# A minibinder at the loops of a nuclear transport factor 2 family protein

An arginine stands out among the proline-rich loops of this site, a long, charged side chain beside a largely nonpolar surface. The target is a nuclear transport factor 2 family protein from Hyphomicrobiales, and the binder is a helical miniprotein of 64 residues.

Target sequence: MPMFEDQIWRSEERLWLEGPAAYGELLHELCVMVFPAPVGILQGDAIIESLRGVPRWQGVTMTDKLLREPNSDTAMLAYKAEGRRQGSPPYHAYCSSSYVRRGDRWQMTHHQQTPAG

Starting binder: MTRKEELIEKIREVQKSLGMEEEFEKNEEKLKKFSVEDLENILIFVRGGMNLDVVIEILYKKKQ

Predicted complex (target, then binder):
């Protein structure tokens, strides 16, 4: 029974909606994030710095959701995101993420966004 | 209005909607020096929630 699937999807949602404290809780210390050129690969403090002072998303809808578990300690996600903020058009992206289990916690090891227009 | 001017205005509108127009103003002269292609990318990333200063700094480092 994949009890962790809901926890992992909730963690993904929190990373869209919540501020730096959630990142400190939910990101693995070796996490990397990948964006289109020219931003490219972000890691370490650059991940948090890229969001400095920017209001978080007020809502997110995740569709086309897939979760795969290559073993009991790893998970991979793919989905289409719609991020929403008051006063702006919705942001759309195809996303993928990976998580590893550390005891009773799951921490993100990879995230990427492909903006979809 | 030129294409560059349009893109810069769109970036300003994003920053204003986020309450970050002061950050736009501080960077406005730098933005005028980017190509159309760079401005299109900057617009994509700020619409996607990245800090304008950070995106600009990344583009400057890529040109080194």
């Amino acid at each position: 029974m994949p009890m962790f699937e809901d926890q992992i999807w909730r963690s993904e949602e929190r990373l869209w909606l919540e501020g730096p404290a959630a990142y400190g809780e939910l990101l693995h210390e070796l996490c990397v994030m990948v964006f289109p050129a020219p931003v490219g690969i972000l890691q370490g403090d650059a991940i948090i710095e890229s969001l400095r002072g920017v209001p978080r998303w007020q809502g997110v809808t995740m569709t086309d959701k897939l979760l795969r578990e290559p073993n009991s300690d790893t998970a991979m996600l793919a989905y289409k995101a719609e991020g929403r903020r008051q006063g702006s058009p919705p942001y759309h992206a195809y996303c993928s993420s990976s998580y590893v289990r550390r005891g009773d916690r799951w921490q993100m090891t990879h995230h990427q966004q492909t903006p979809a227009g | 209005m030129t294409r560059k001017e349009e893109l810069i205005e769109k970036i300003r509108e994003v920053q204003k909607s986020l309450g970050m127009e002061e950050e736009f103003e501080k960077n406005e002269e730098k933005l005028k020096k980017f190509s159309v292609e760079d401005l299109e990318n900057i617009l994509i990333f700020v619409r996607g929630g990245m800090n304008l200063d950070v995106v600009i700094e990344i583009l400057y480092k890529k040109k080194q």

All structures here are computer models, and the binding effects are predicted from them rather than measured. Each trial mutates the current lead, the best binder so far.

## The binder's loop and fourth helix

Problem: Binder Gly49 grazes a pocket around target Trp57, and Lys62 rests on target Pro38. How does Gly49→Ser with Lys62→Phe stack up against the starting design?

Solution: Far behind in predicted binding. Ser49 hydrogen-bonds to target Arg56 and touches Trp57, while Phe62 stays on Pro38. The contacts don't explain the loss, though the loop may need glycine's backbone freedom.

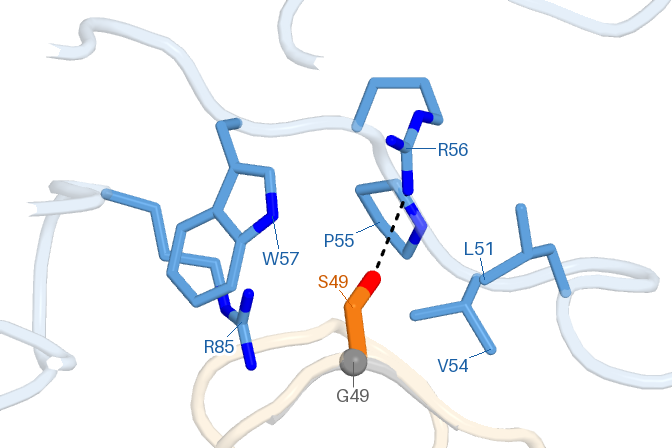
Gly49→Ser near target Arg56 and Trp57, with the old side chain gray, the new one orange and target residues blue. Each close-up shows one of several predicted models, with close polar atoms joined by dashes; the description keeps to bonds found in a majority of the models.

Problem: Binder Val54 lies against target Glu49 and Ser50. Does Val54→Lys damage the interface?

Solution: Yes, predicted binding suffers. Lysine keeps both contacts and adds a salt bridge to Glu49, but an exposed charge pair may be worth less than valine's compact packing.

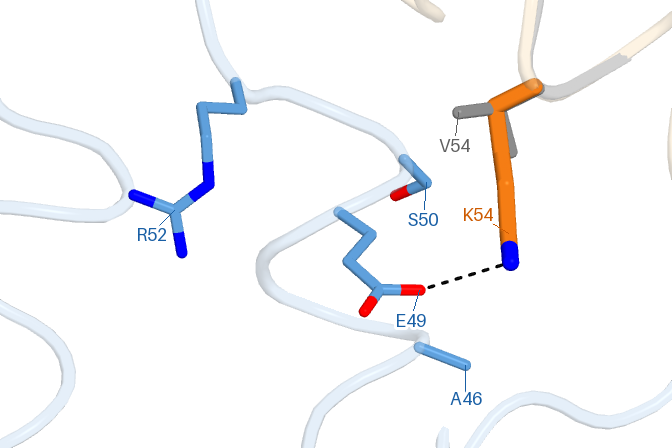
Val54→Lys beside target Glu49 and Ser50.

Problem: Binder Leu59 sits on target Pro38. Is Leu59→Phe harmful to binding?

Solution: It isn't; predicted binding improves, and this becomes the current lead. Phe59 meets Pro38, and binder Ile58 joins it as Asn41 and Phe45 leave that proline. Aromatic faces pair well with proline rings, which may explain the gain.

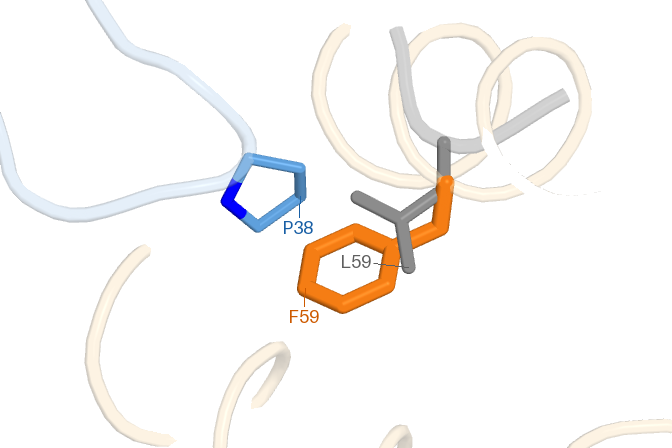
Leu59→Phe at target Pro38.

## Contacts along the target's loops

Problem: Binder Phe45 covers target Pro36 and Val39, while Asn51 hydrogen-bonds to the backbone of target Ser50 and Arg52. Does Phe45→Ile with Asn51→Trp bind more tightly than the current lead?

Solution: No, predicted binding is much weaker, and the model finds no reliable placement. Losing either the aromatic ring or the small polar side chain could be responsible.

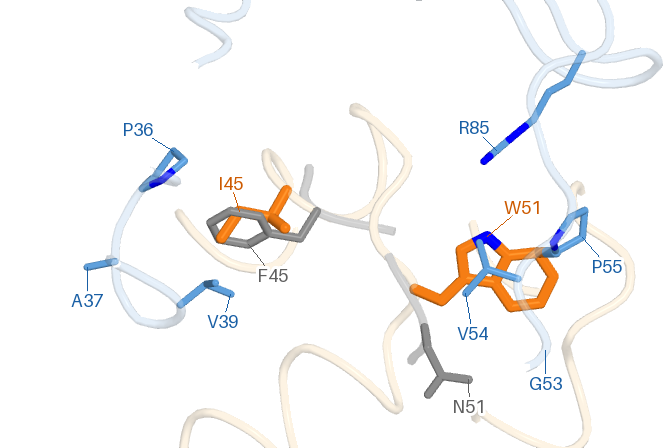
Phe45→Ile and Asn51→Trp, with target Pro36, Val39 and Val54.

Problem: Binder Ser17 touches target Gly87 and hydrogen-bonds to Ser88, and Met20 lies over target Gly53 and Val54. How does Ser17→Asn with Met20→Glu compare?

Solution: It is predicted to fall far behind, with an uncertain binding arrangement. Asparagine may crowd the target's loop, or glutamate may suit the nonpolar patch poorly.

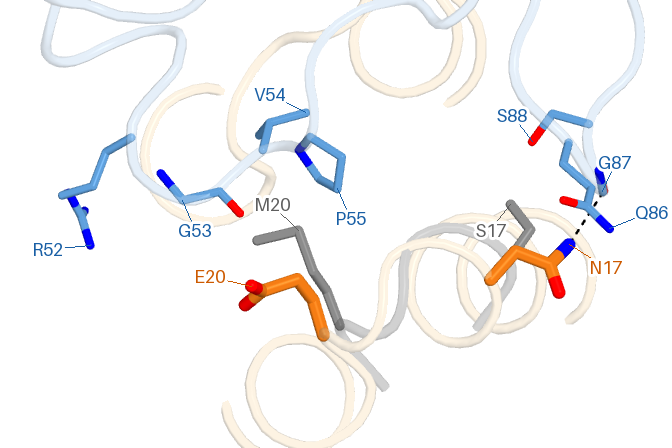
Ser17→Asn and Met20→Glu, with target Gly53, Val54, Gly87 and Ser88.

Problem: Binder Val54 contacts target Glu49 and Ser50, and Ile58 contacts target Pro38 and Val39. Does Val54→Asn with Ile58→Pro hurt the interface?

Solution: Yes, severely in the prediction, which no longer settles on a convincing complex. Proline probably disrupts the fourth helix, though the polar asparagine may contribute too.

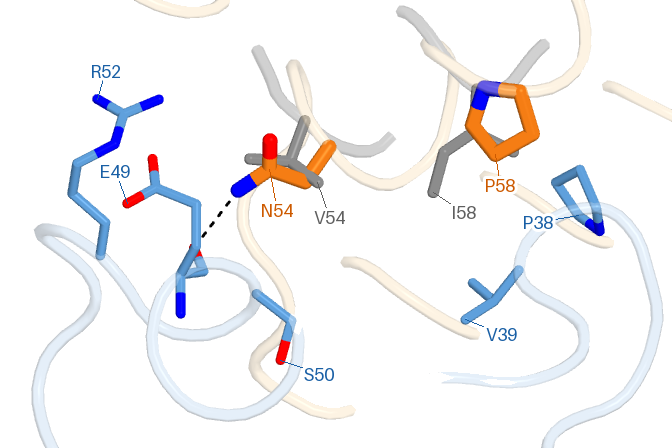
Val54→Asn and Ile58→Pro, with target Pro38, Val39, Glu49 and Ser50.

Problem: Binder Leu18 leans on target Pro55 and Arg85, and Ile44 on target Pro115. Is there a binding cost to Leu18→Asp with Ile44→Met?

Solution: There isn't; predicted binding improves, and both mutations join the current lead. Asp18 keeps Pro55 and forms a salt bridge with Arg85. Met44 spans target Pro36 and Pro115, and binder Val46 gains a backbone hydrogen bond to Arg85. Charge pairing and longer reach could both help.

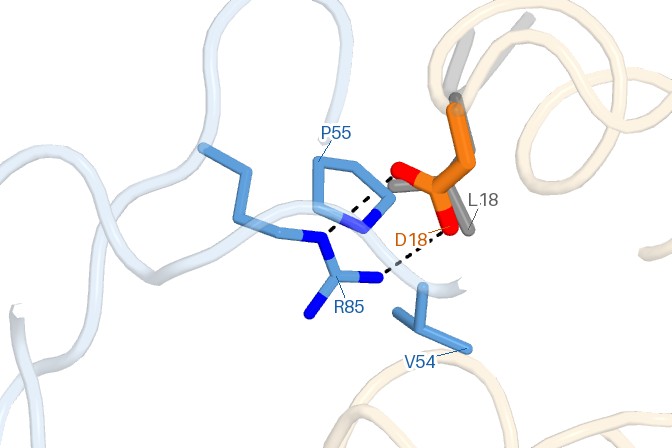
Leu18→Asp beside target Pro55 and Arg85.

Problem: Binder Phe59 rests on target Pro38. Does Phe59→Glu tighten binding?

Solution: No, predicted binding is far weaker. Glutamate still touches Pro38, and binder Asn41 returns to it, but a carboxylate is probably a poor partner for the nonpolar ring.

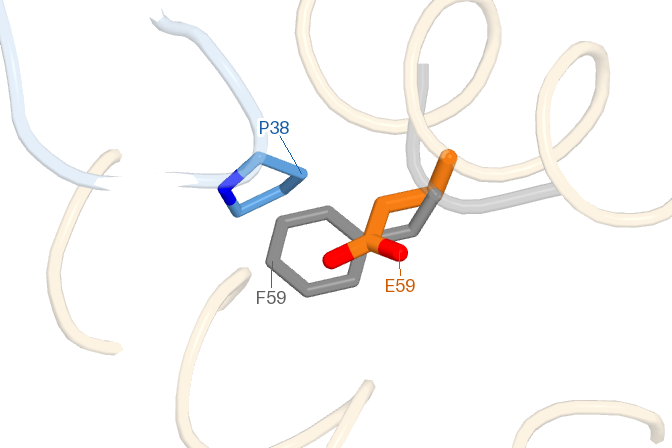
Phe59→Glu at target Pro38.

## The binder's first helix and central contacts

Problem: Binder Val14 skims target Arg85 and Ser88, while Asn51 hydrogen-bonds to target Ser50 and Arg52. Where does Val14→Leu with Asn51→Leu stand against the current lead?

Solution: Far behind, the model predicts. Leu14 remains marginal. Leu51 keeps the backbone bond to Ser50 and touches target Val54, but loses the hydrogen bond to Arg52. Binder Asp53 also loses its salt bridge to that arginine, making position 51 the likelier cause.

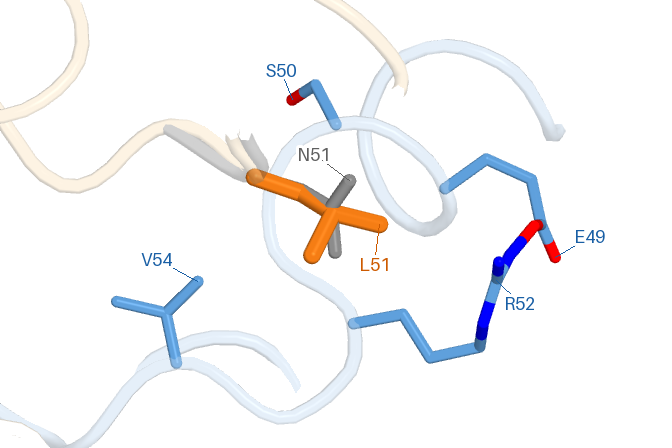
Asn51→Leu near target Ser50, Arg52 and Val54.

Problem: Binder Ser17 touches target Gly87, and Met50 nestles against target Phe35 and Val39. Does Ser17→Leu with Met50→Tyr damage the interface?

Solution: Yes, predicted binding suffers badly. Leu17 stays on Gly87, while Tyr50 keeps Phe35 but trades Val39 for target Ser50 and Leu51. Either replacement may be too bulky.

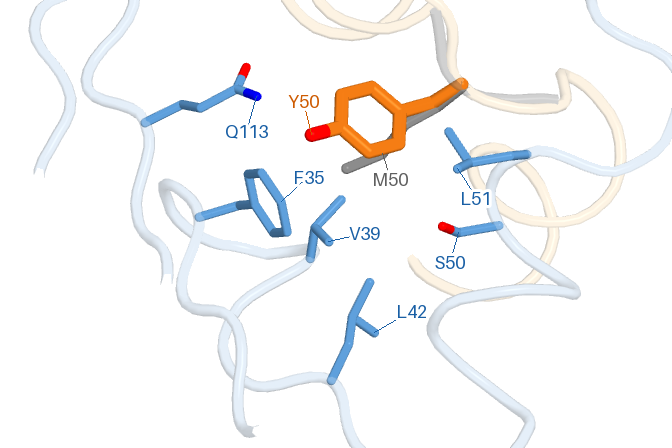
Met50→Tyr among target Phe35, Val39, Ser50 and Leu51.

Problem: Binder Asn51 bonds to the backbone of target Ser50 and Arg52, and Ile58 covers target Pro38 and Val39. Is Asn51→Gly with Ile58→Leu harmful?

Solution: It is; predicted binding drops sharply, and the binder's position becomes uncertain. Glycine cannot make side-chain hydrogen bonds, though leucine's different branching may also matter.

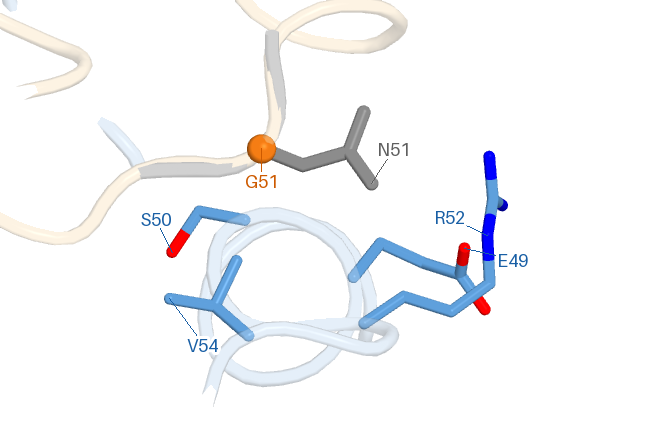
Asn51→Gly near target Ser50 and Arg52.

Problem: Binder Phe45 contacts target Pro36 and Val39. Does the Phe45→Leu variant bind more tightly?

Solution: No, predicted binding is weaker. Leucine holds Val39 but loses Pro36, suggesting that the broad ring is needed to cover both.

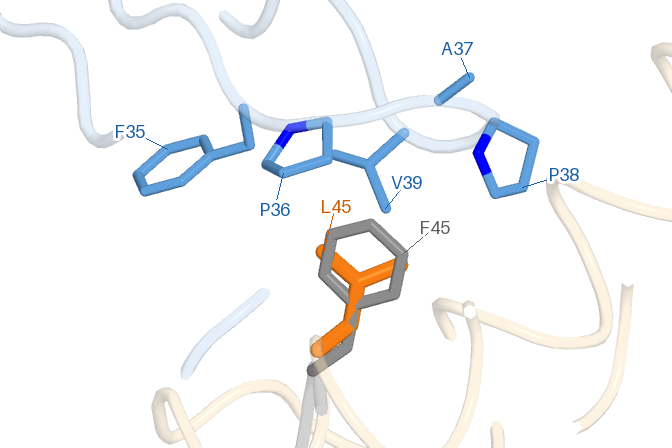
Phe45→Leu beside target Pro36 and Val39.

## Around the target's Arg85 and Pro38

Problem: Binder Gly49 brushes target Trp57 and Arg85, and Lys62 touches target Pro38. How does Gly49→Thr with Lys62→Tyr measure up?

Solution: Its predicted binding is far worse. Thr49 hydrogen-bonds to target Arg56 and presses on Trp57 and Arg85, while Tyr62 keeps Pro38. Extra contacts again fail to pay, perhaps through loop strain or bulk at position 62.

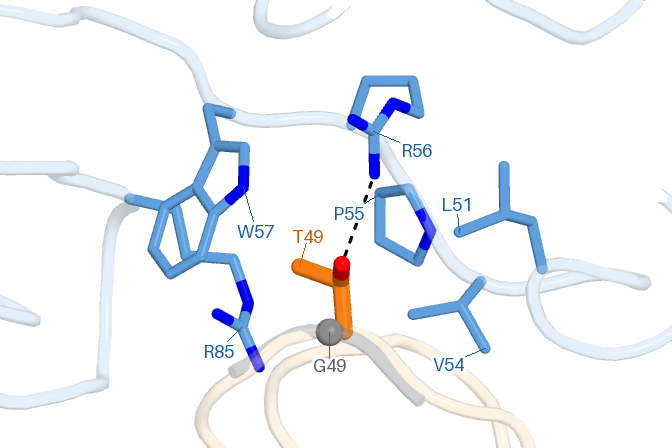
Gly49→Thr near target Arg56, Trp57 and Arg85.

Problem: Binder Glu23 only just reaches target Arg52, and the backbone of Arg47 hydrogen-bonds to target Arg85. Does Glu23→Gln with Arg47→Tyr hurt the interface?

Solution: No, predicted binding holds about level, and the current lead stays. Gln23 has no lasting contact. Tyr47 keeps the backbone bond, which needs no particular side chain, and adds target Pro89. Losses elsewhere, including binder Asp53's salt bridge, may offset any gain.

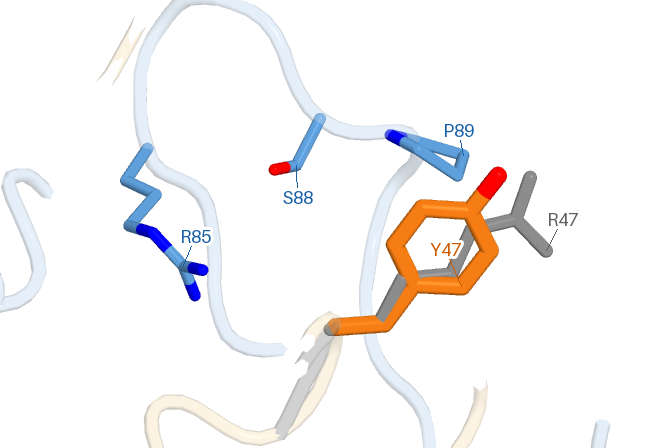
Arg47→Tyr near target Arg85 and Pro89.

Problem: Binder Ser17 sits against target Gly87, and Lys62 against target Pro38. Does Ser17→Ala with Lys62→Ala cost any binding?

Solution: It doesn't; predicted binding improves, and both mutations enter the current lead. The contacts are unchanged and offer no explanation. Alanine favors helices and is cheap to bury, which could help at either position.

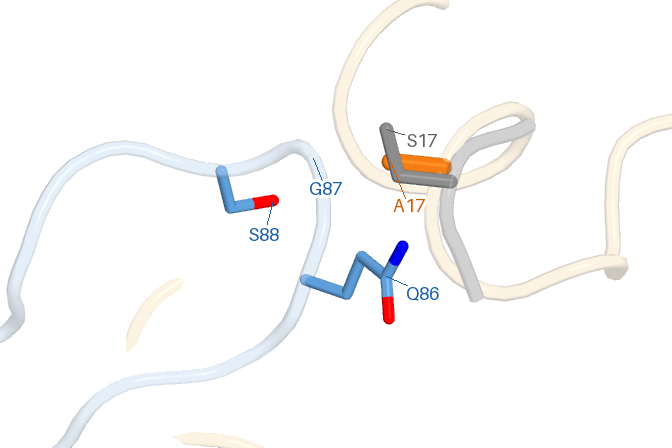
Ser17→Ala beside target Gln86, Gly87 and Ser88.

Problem: Binder Asp18 touches target Pro55 and pairs with Arg85, while Phe59 lies on target Pro38. Does reverting both, with Asp18→Leu and Phe59→Leu, tighten binding?

Solution: No, predicted binding weakens. Leu18 touches target Val54, Pro55 and Arg85 but forms no salt bridge. Leu59 keeps Pro38, while binder Ile58 and Ala62 lose it. Both reversions may contribute.

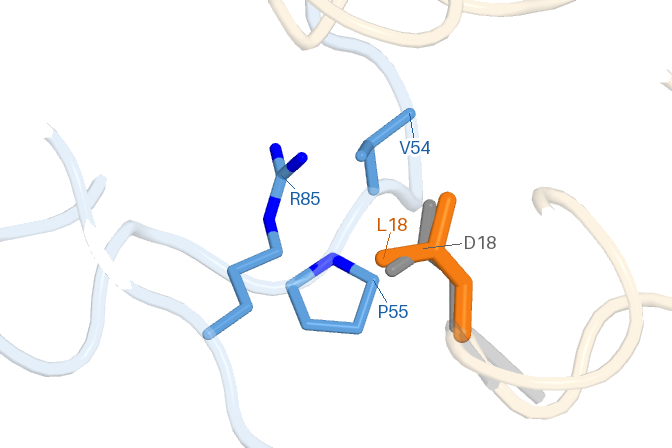
Asp18→Leu near target Val54, Pro55 and Arg85.

Problem: Binder Gly49 sits lightly against the pocket at target Trp57, and Phe59 contacts target Pro38. How does Gly49→Glu with Phe59→Leu compare?

Solution: It trails far behind in predicted binding, with no dependable docking arrangement. Earlier designs with Leu59 still docked, so suspicion falls on forcing a charged side chain into the pocket.

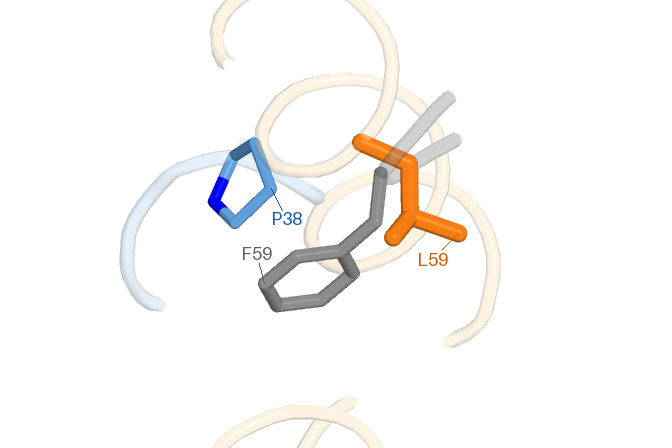
Phe59→Leu at target Pro38, with the variant laid onto the earlier design's pose.

## The patch at the target's Gly53

Problem: Binder Met20 lies across target Gly53 and Val54. Does Met20→Arg damage the interface?

Solution: No, predicted binding is essentially unchanged, and the mutation is not kept. Arginine preserves both contacts and hydrogen-bonds to the Gly53 backbone, but repulsion from nearby target Arg52 may cancel the benefit.

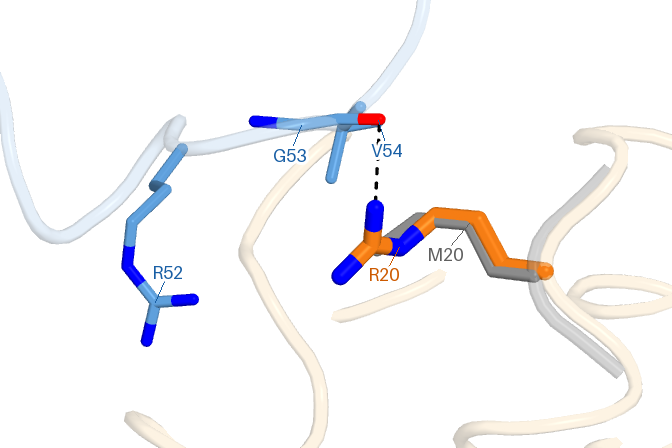
Met20→Arg near target Arg52, Gly53 and Val54.

## The whole interface

The best design carries Ser17→Ala, Leu18→Asp, Ile44→Met, Leu59→Phe and Lys62→Ala. Its interface is confidently modelled, and its predicted binding is far better than the starting design's.

Final binder: MTRKEELIEKIREVQKADGMEEEFEKNEEKLKKFSVEDLENILMFVRGGMNLDVVIEIFYKAKQ

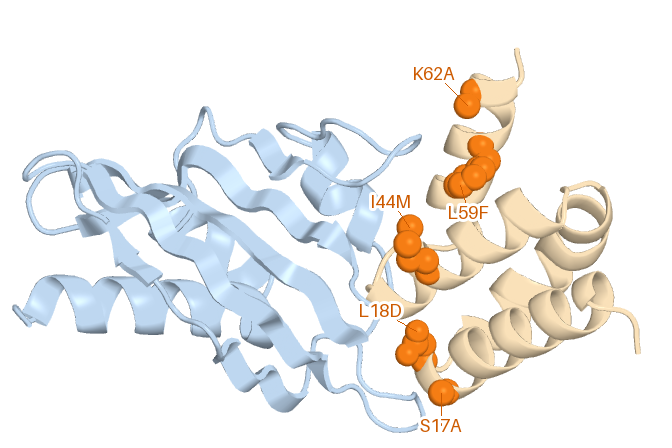
The final complex, with the target pale blue, the binder pale orange and the mutated side chains as orange spheres.

The predictions favor nonpolar cover for the target's stretch from Phe35 to Val39. The clearest preferences are binder Phe45 over Pro36 and Val39, and Phe59 on Pro38. Flexible methionines at binder positions 44 and 50, along with Ile58, complete that surface.

Around it, the favored design holds target Arg85 with Asp18 and the backbones of binder residues 46 and 47. Binder Asn51 bonds to the target backbone at Ser50 and Arg52, and Asp53 pairs with Arg52. Small residues appear to suit binder positions 17, 49 and 62, although these preferences, like those at 18, 44, 50, 51 and 58, rest on paired mutations. Position 20 accepts methionine or arginine.

The predictions argue against glutamate at binder position 59, lysine at 54 and leucine at 45, and more tentatively against proline in the fourth helix or replacing Gly49 or Asn51. On this target, an added hydrogen bond or salt bridge seems to help only when the packing and backbone around it also fit.